# Nanobody recognition of a helical site on a Mesorhizobium DUF982 protein

The site on this DUF982 domain-containing protein, from an unclassified Mesorhizobium, places leucine and methionine side chains among asparagines, arginines and acidic residues. A binder has to cover the nonpolar surface while giving the neighbouring polar groups partners that make up for the water it displaces. All structures and outcomes here come from computation, not from measurement.

Target sequence: MTALRRFERPVVVRVGRHSTERIVFDVNEAANILLRDLHRQTERRRVAMDACLQVLRGEAHPPAARRAFVAAALEPKILRSD

Starting nanobody: QVQLVESGGGLVQAGGSLRLSCAASGRISIIVAVGWFRQAPGKERESVAAILLIGGIPHYADSVKGRFTISRDNSKNTVYLQMNSLKPEDTAVYYCAASRDFNYEDESAYKYWGQGTQVTVSS

Co-folded model of the target and the binder:
Amino acid sequence: MTALRRFERPVVVRVGRHSTERIVFDVNEAANILLRDLHRQTERRRVAMDACLQVLRGEAHPPAARRAFVAAALEPKILRSD
Amino acid sequence: QVQLVESGGGLVQAGGSLRLSCAASGRISIIVAVGWFRQAPGKERESVAAILLIGGIPHYADSVKGRFTISRDNSKNTVYLQMNSLKPEDTAVYYCAASRDFNYEDESAYKYWGQGTQVTVSS
């Protein structure tokens, strides 16, 4: 259920051509950002997506995916607040 | 644009099995998830099962867990719903739907819908 995928604290990023602010509350939205808005195929992006998928499989918990997502968002400098 | 065509519906006795297929065509590269939904007469449409295509991660409604299995054939752009131990309560029109969004457990995320296939389970 959605609670199993929620971050304890949201992550704020700015994405897209107009630097739109997005508040990321859960693993599902983090995966959307990774797929749509992080265009370079970096190791951090791959690790973050894998971490999100592990949570969606029920094999991991949101904090690890949150940390990996934050690390991936730092590379293209889209992270606003964590 | 994505087109979805369901097949495999029909009439079956209680306790029987059916396999539904959902064939996708068009701009399928944008699709992240495929789901099965059903609507019985006089009832609201409800989620049955869904699969994230990335990672092959399924989700099931509680009423079908252990009886239904969602899967995909990567080579054929086809998603299947295997329905075992069917009950009269499973009688409905079954719809295949596709989403571009990782919120694949929510019906609101599904923007592309098939025409539906009738499943009738007799007692």

Numbering is sequential along each chain and follows no antibody scheme. In the starting model, binder Phe102 in CDR3 lies against target Asn28, Ala31, Asn32, Leu35 and Met49, and its backbone hydrogen-bonds to both asparagines. Binder Asp101 hydrogen-bonds to target Asn32 and forms a salt bridge with Arg36, although it sits near the like charge of Glu29. The backbone of binder Arg100 also bonds to Arg36, and binder Glu105 pairs with target Arg5. In CDR2, Ile54 rests on target Leu53, and Ile57 on Leu53, Leu56 and Arg57.

Each round mutates the parent, meaning the best design so far.

## CDR3 and CDR2 on the target helices

Round 1 introduces R100K/F102I, and the variant is predicted to be a weaker binder than the parent. Lys100 keeps the backbone bond to target Arg36. Ile102, however, no longer reaches target Leu35 or Met49 and loses the backbone bond to Asn28. New contacts elsewhere do not compensate. A short, branched side chain probably fills this surface less well than a ring, although the two mutations are not tested separately.

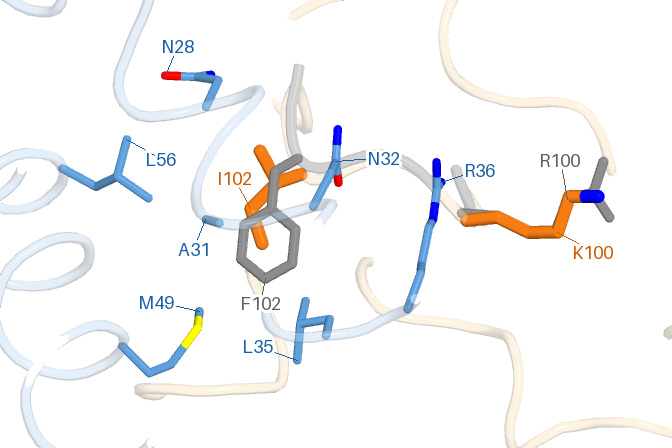
F102I/R100K near target Asn28, Asn32, Leu35, Arg36 and Met49, with old side chains gray, new ones orange and target residues blue. Throughout, dashed lines are the polar contacts of just the one model drawn; the text follows the consensus of the predictions, so the two can differ.

In round 2, the G55A/R100E variant's predicted affinity is maintained, and the parent stays. Binder Ala55 picks up contact with target Leu53 as Ile57 gives it up. Glu100 retains the bond to target Arg36 despite the reversed charge, which fits a contact made by the main chain.

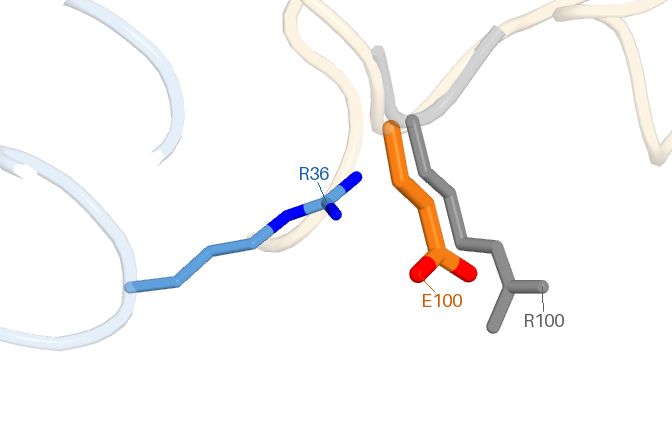
R100E beside target Arg36.

The outcome of G55Q/F102L in round 3 is a large loss of predicted binding. The model finds no reliable placement for the nanobody, so the new contacts cannot be read. Leucine may be a poor substitute for the broad ring of Phe102, or glutamine may crowd the space that glycine occupies near target Arg57.

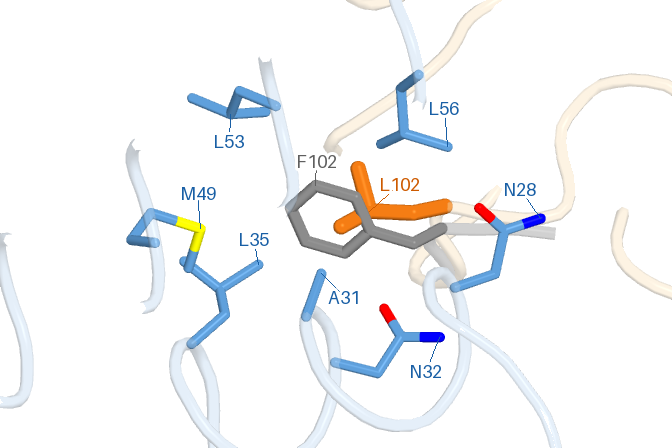
F102L with target Asn28, Ala31, Asn32, Leu35 and Met49.

Round 4 tests I57L/D101L, modelled as a much weaker binder than the parent. Leu101 still touches target Asn32, but its hydrocarbon side chain can neither hydrogen-bond there nor pair with Arg36. Binder Leu57 keeps target Leu56 and Arg57 but loses Leu53. Removing the carboxylate is a plausible main cost, and the altered CDR2 packing may add to it.

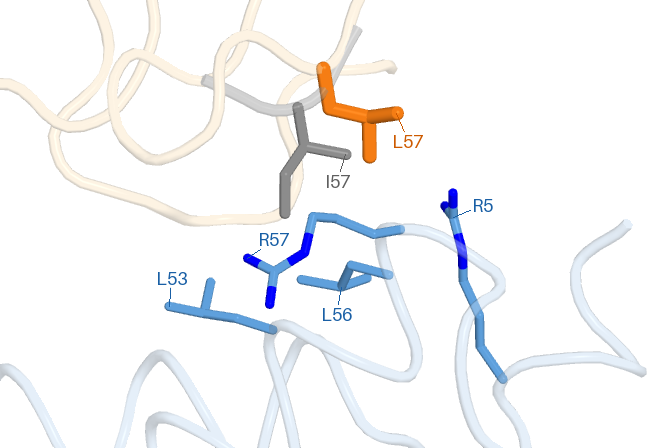
I57L with target Leu53, Leu56 and Arg57.

## The acidic edge and the periphery

In round 5, the P58T/N103Y variant's predicted affinity increases, and it becomes the parent. Binder Asn103 only grazes the target, whereas Tyr103 lies across target Asp26, Asn28 and Glu29 and hydrogen-bonds to Asp26. The backbone of binder Gly55 also gains a bond to target Arg57. Tyrosine offers this edge a broad surface and a hydrogen-bond donor without adding charge. It is the likelier contributor, since position 58 makes no stable contact before or after, though Thr58 could influence the shape of CDR2.

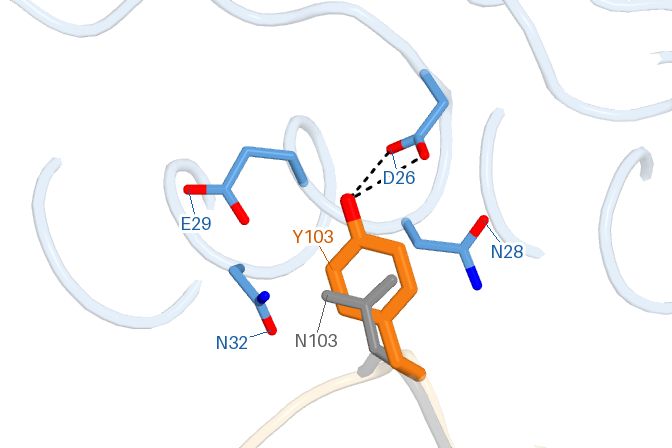
N103Y with target Asp26, Asn28, Glu29 and Asn32.

Round 6, Y103N/Y104L, gives a large loss of computed binding. No dependable bound arrangement emerges. The variant gives up the tyrosine that covers the acidic edge, and also binder Tyr104, which only brushes target Arg5 and Leu56 but may help support CDR3.

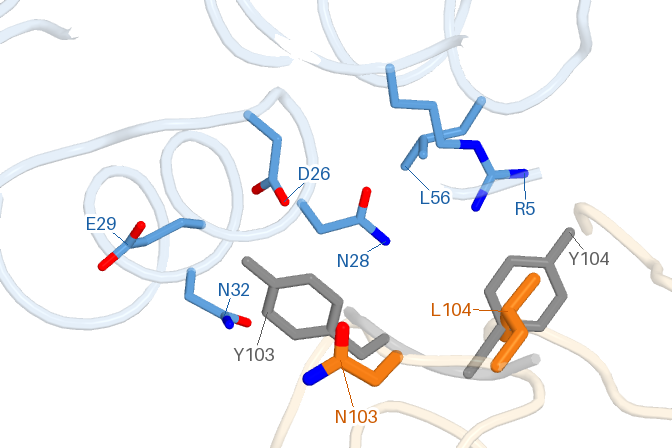
Y103N/Y104L with target Arg5, Asp26, Asn28, Glu29 and Leu56.

In round 7, I54D/R100Y is predicted to bind more weakly than the parent. Tyr100 preserves the backbone bond to target Arg36. Binder Ile54 touches target Leu35 and Leu53 in this parent, but Asp54 retains only Leu53, and the bond from Gly55 to target Arg57 disappears. The cost of desolvating a carboxylate beside leucines is a reasonable explanation.

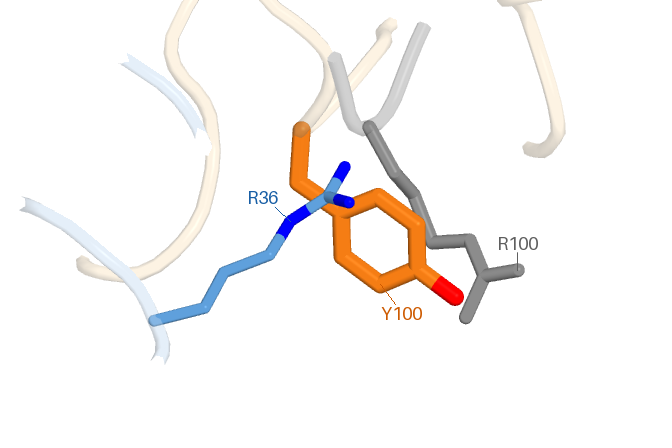
R100Y beside target Arg36.

In round 8, the I31L/A109V variant's modelled affinity rises, and both mutations join P58T/N103Y in the parent. Neither position 31 in CDR1 nor position 109 in CDR3 holds a steady contact with the target, before or after. The contacts do not explain the gain, and an effect on loop conformation is only a possibility.

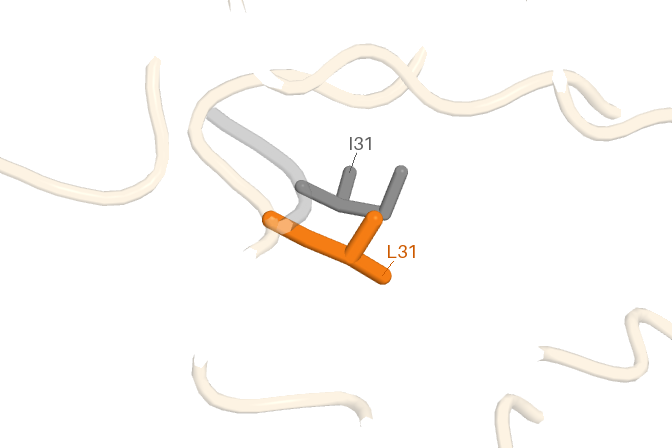
I31L, with no target residue close enough to be drawn.

## Charged and polar contacts along CDR3

The outcome of Y103N/E105D in round 9 is a large predicted loss of binding. Asp105 still pairs with target Arg5, but Asn103 touches only Asn28 and makes no bond to Asp26. The salt bridge from binder Asp101 to target Arg36 is also lost, as is the Gly55 bond to Arg57, and binder Arg100 now lies near the like charge of Arg36. The disturbance appears to spread beyond the mutated positions, outweighing new hydrogen bonds from binder Ile30 and Tyr104.

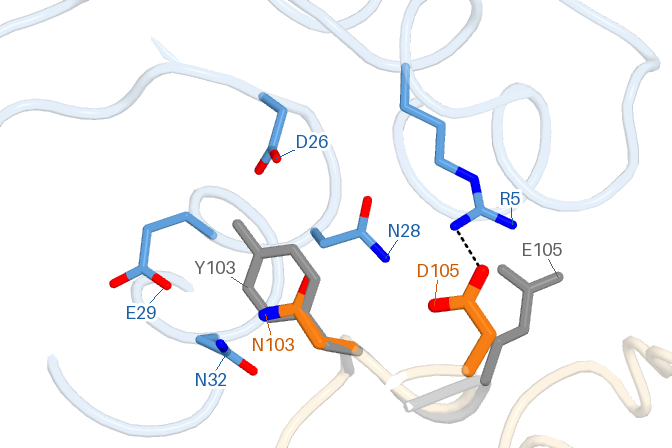
Y103N/E105D with target Arg5, Asp26, Asn28 and Glu29.

Round 10 introduces G55R/Y103R, expected to be a far weaker binder than the parent. Both arginines find acidic partners: binder Arg55 pairs with target Asp50, and Arg103 with Asp26 and Glu29. Yet binder Asp101 again loses its bridge to target Arg36, and Arg100 again sits near that positive charge. Exposed salt bridges often yield little net energy, and these apparently fail to repay the disruption.

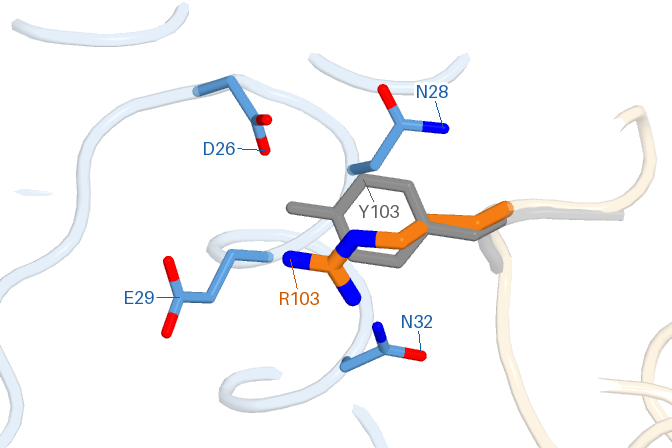
Y103R with target Asp26, Asn28, Glu29 and Asn32.

In round 11, the I57L/D101E variant's predicted affinity falls sharply. Glu101 keeps the negative charge but makes only marginal contact with target Asn32 and Arg36, suggesting that one extra methylene misplaces the carboxylate. Binder Leu57 again loses target Leu53, and Gly55 loses its bond to Arg57. Because rounds 4 and 11 share I57L, neither loss can be assigned to position 101 alone.

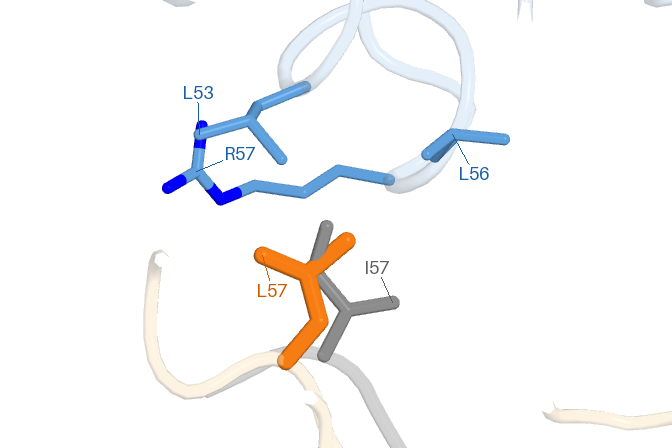
I57L beside target Leu53, Leu56 and Arg57.

Round 12, D101N/Y103N, results in a large loss of modelled binding. Asn101 keeps the hydrogen bond to target Asn32 but, being neutral, cannot form the salt bridge with Arg36. Asn103 scarcely reaches the acidic edge. Both changes remove interactions, and both probably contribute.

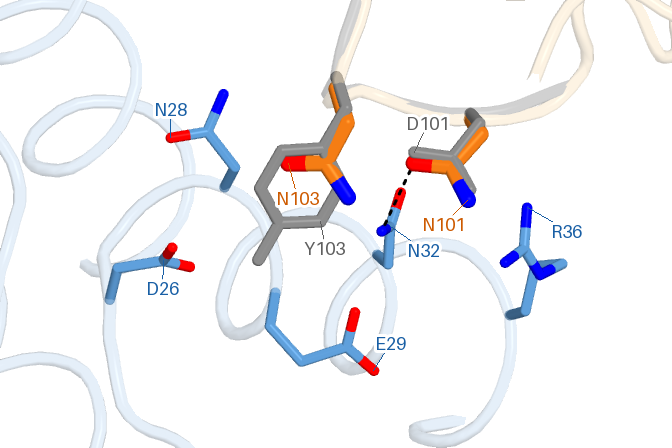
D101N/Y103N with target Asp26, Asn28, Glu29, Asn32 and Arg36.

## The nonpolar patch and its borders

In round 13, G55H/F102S is predicted to bind much more weakly than the parent. The complex has no well-defined geometry. Serine is too small and polar to replace a phenyl ring against target Leu35 and Met49, which is a likely cause. Histidine at binder position 55 may also disturb the backbone that bonds to target Arg57.

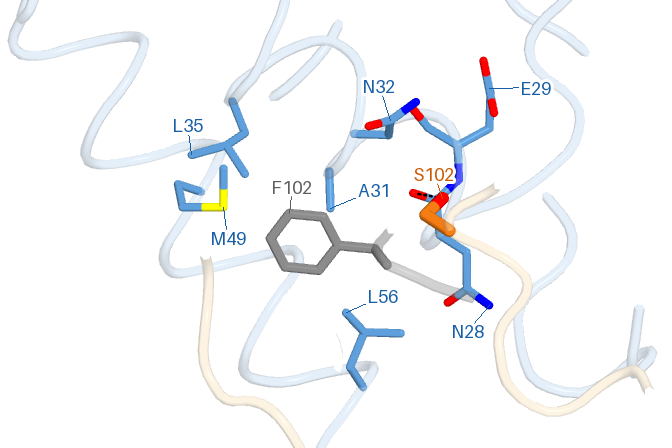
F102S with target Asn28, Ala31, Asn32, Leu35 and Met49.

In round 14, the V32E/R100L variant's computed affinity drops steeply. Here too the nanobody cannot be placed with confidence. Binder Val32 lies at the fringe of target Leu35, where a charge may be poorly accommodated. The other substitutions at position 100 keep its backbone bond, so suspicion falls on Glu32, although Leu100 is not excluded.

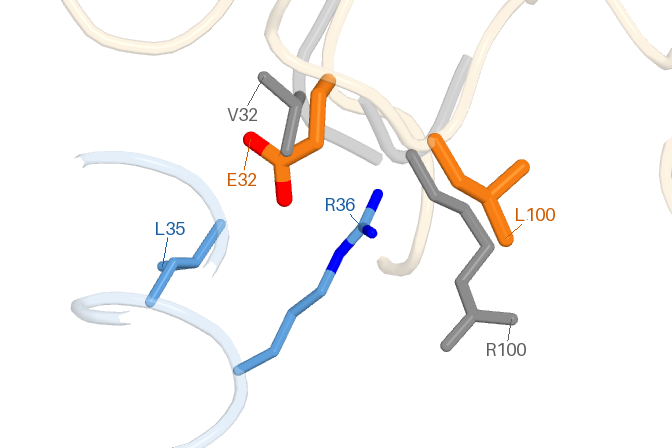
V32E/R100L with target Leu35 and Arg36.

The outcome of I54V/Y103E in round 15 is a large loss of predicted binding. The nanobody adopts a different pose, with Val54 against target Leu56 and Arg57, and Glu103 touching Gln41 and pairing with Arg45. Repulsion from target Asp26 and Glu29 plausibly makes the original placement unfavorable for glutamate.

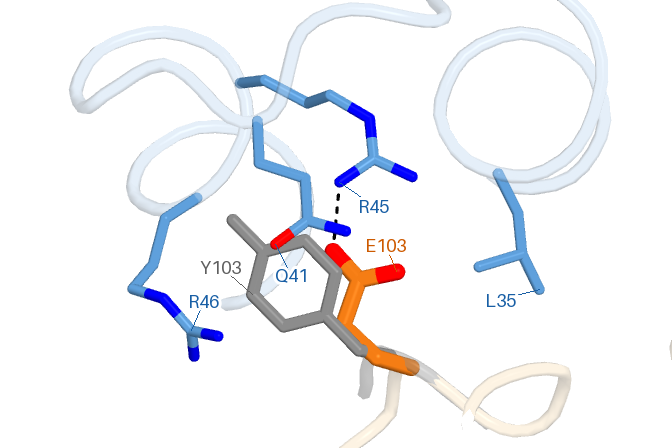
Y103E, with the old binder laid onto the new pose, near target Leu35, Gln41, Arg45 and Arg46.

Round 16 tests I28T/Y103N, modelled as a weaker binder than the parent. Binder position 28 has no lasting target contact in either form. Asn103 touches only target Asn28, and binder Asp101 comes close to the like charge of target Glu29. With the other mutation away from the interface, the result supports a direct contribution from Tyr103.

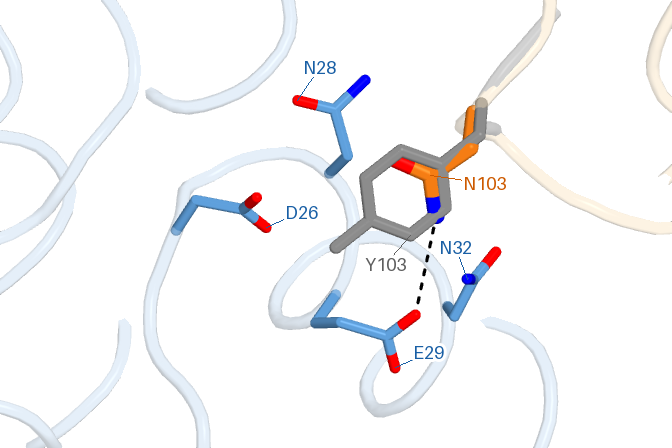
Y103N with target Asp26, Asn28, Glu29 and Asn32.

## The interface as a whole

The best design is the round 8 variant, which carries I31L/P58T/N103Y/A109V. It is predicted to bind far better than the starting nanobody, and its interface is modelled with confidence.

Final sequence: QVQLVESGGGLVQAGGSLRLSCAASGRISILVAVGWFRQAPGKERESVAAILLIGGITHYADSVKGRFTISRDNSKNTVYLQMNSLKPEDTAVYYCAASRDFYYEDESVYKYWGQGTQVTVSS

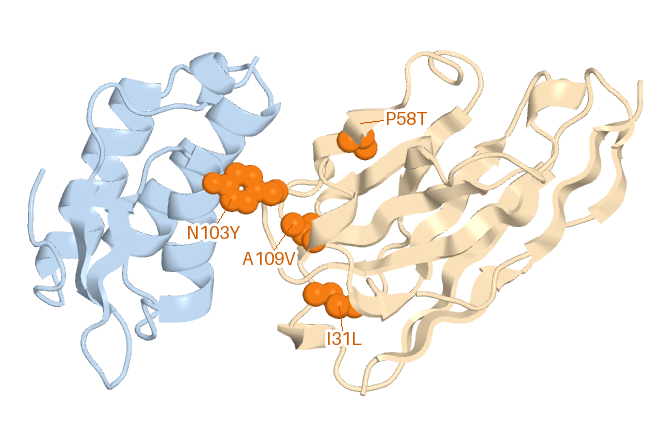
The final complex, with the target pale blue, the binder pale orange and side chains that differ from the start as orange spheres.

The predictions favor a binder built around three consecutive CDR3 residues. Asp101 supplies a short acidic side chain for target Asn32 and Arg36. Phe102 supplies an aromatic ring that reaches Leu35 and Met49. Tyr103 covers the edge formed by Asp26, Asn28 and Glu29 with a neutral, hydrogen-bonding ring. Around them, the favored design keeps an acid at 105 for target Arg5, isoleucine at 57 for Leu53, Leu56 and Arg57, and a small residue at 55. Position 100 binds through its backbone and appears less selective, while Leu31 and Val109 are favored as a pair for reasons the contacts do not reveal.

Since every round changes two residues, these preferences are inferences. The predictions argue against replacing the rings at 102 or 103, neutralizing or lengthening Asp101, placing bulky residues at 55, and putting acids at binder positions 32 or 54 beside the target's leucines. They also disfavor new salt bridges that come at the expense of the one between binder Asp101 and target Arg36.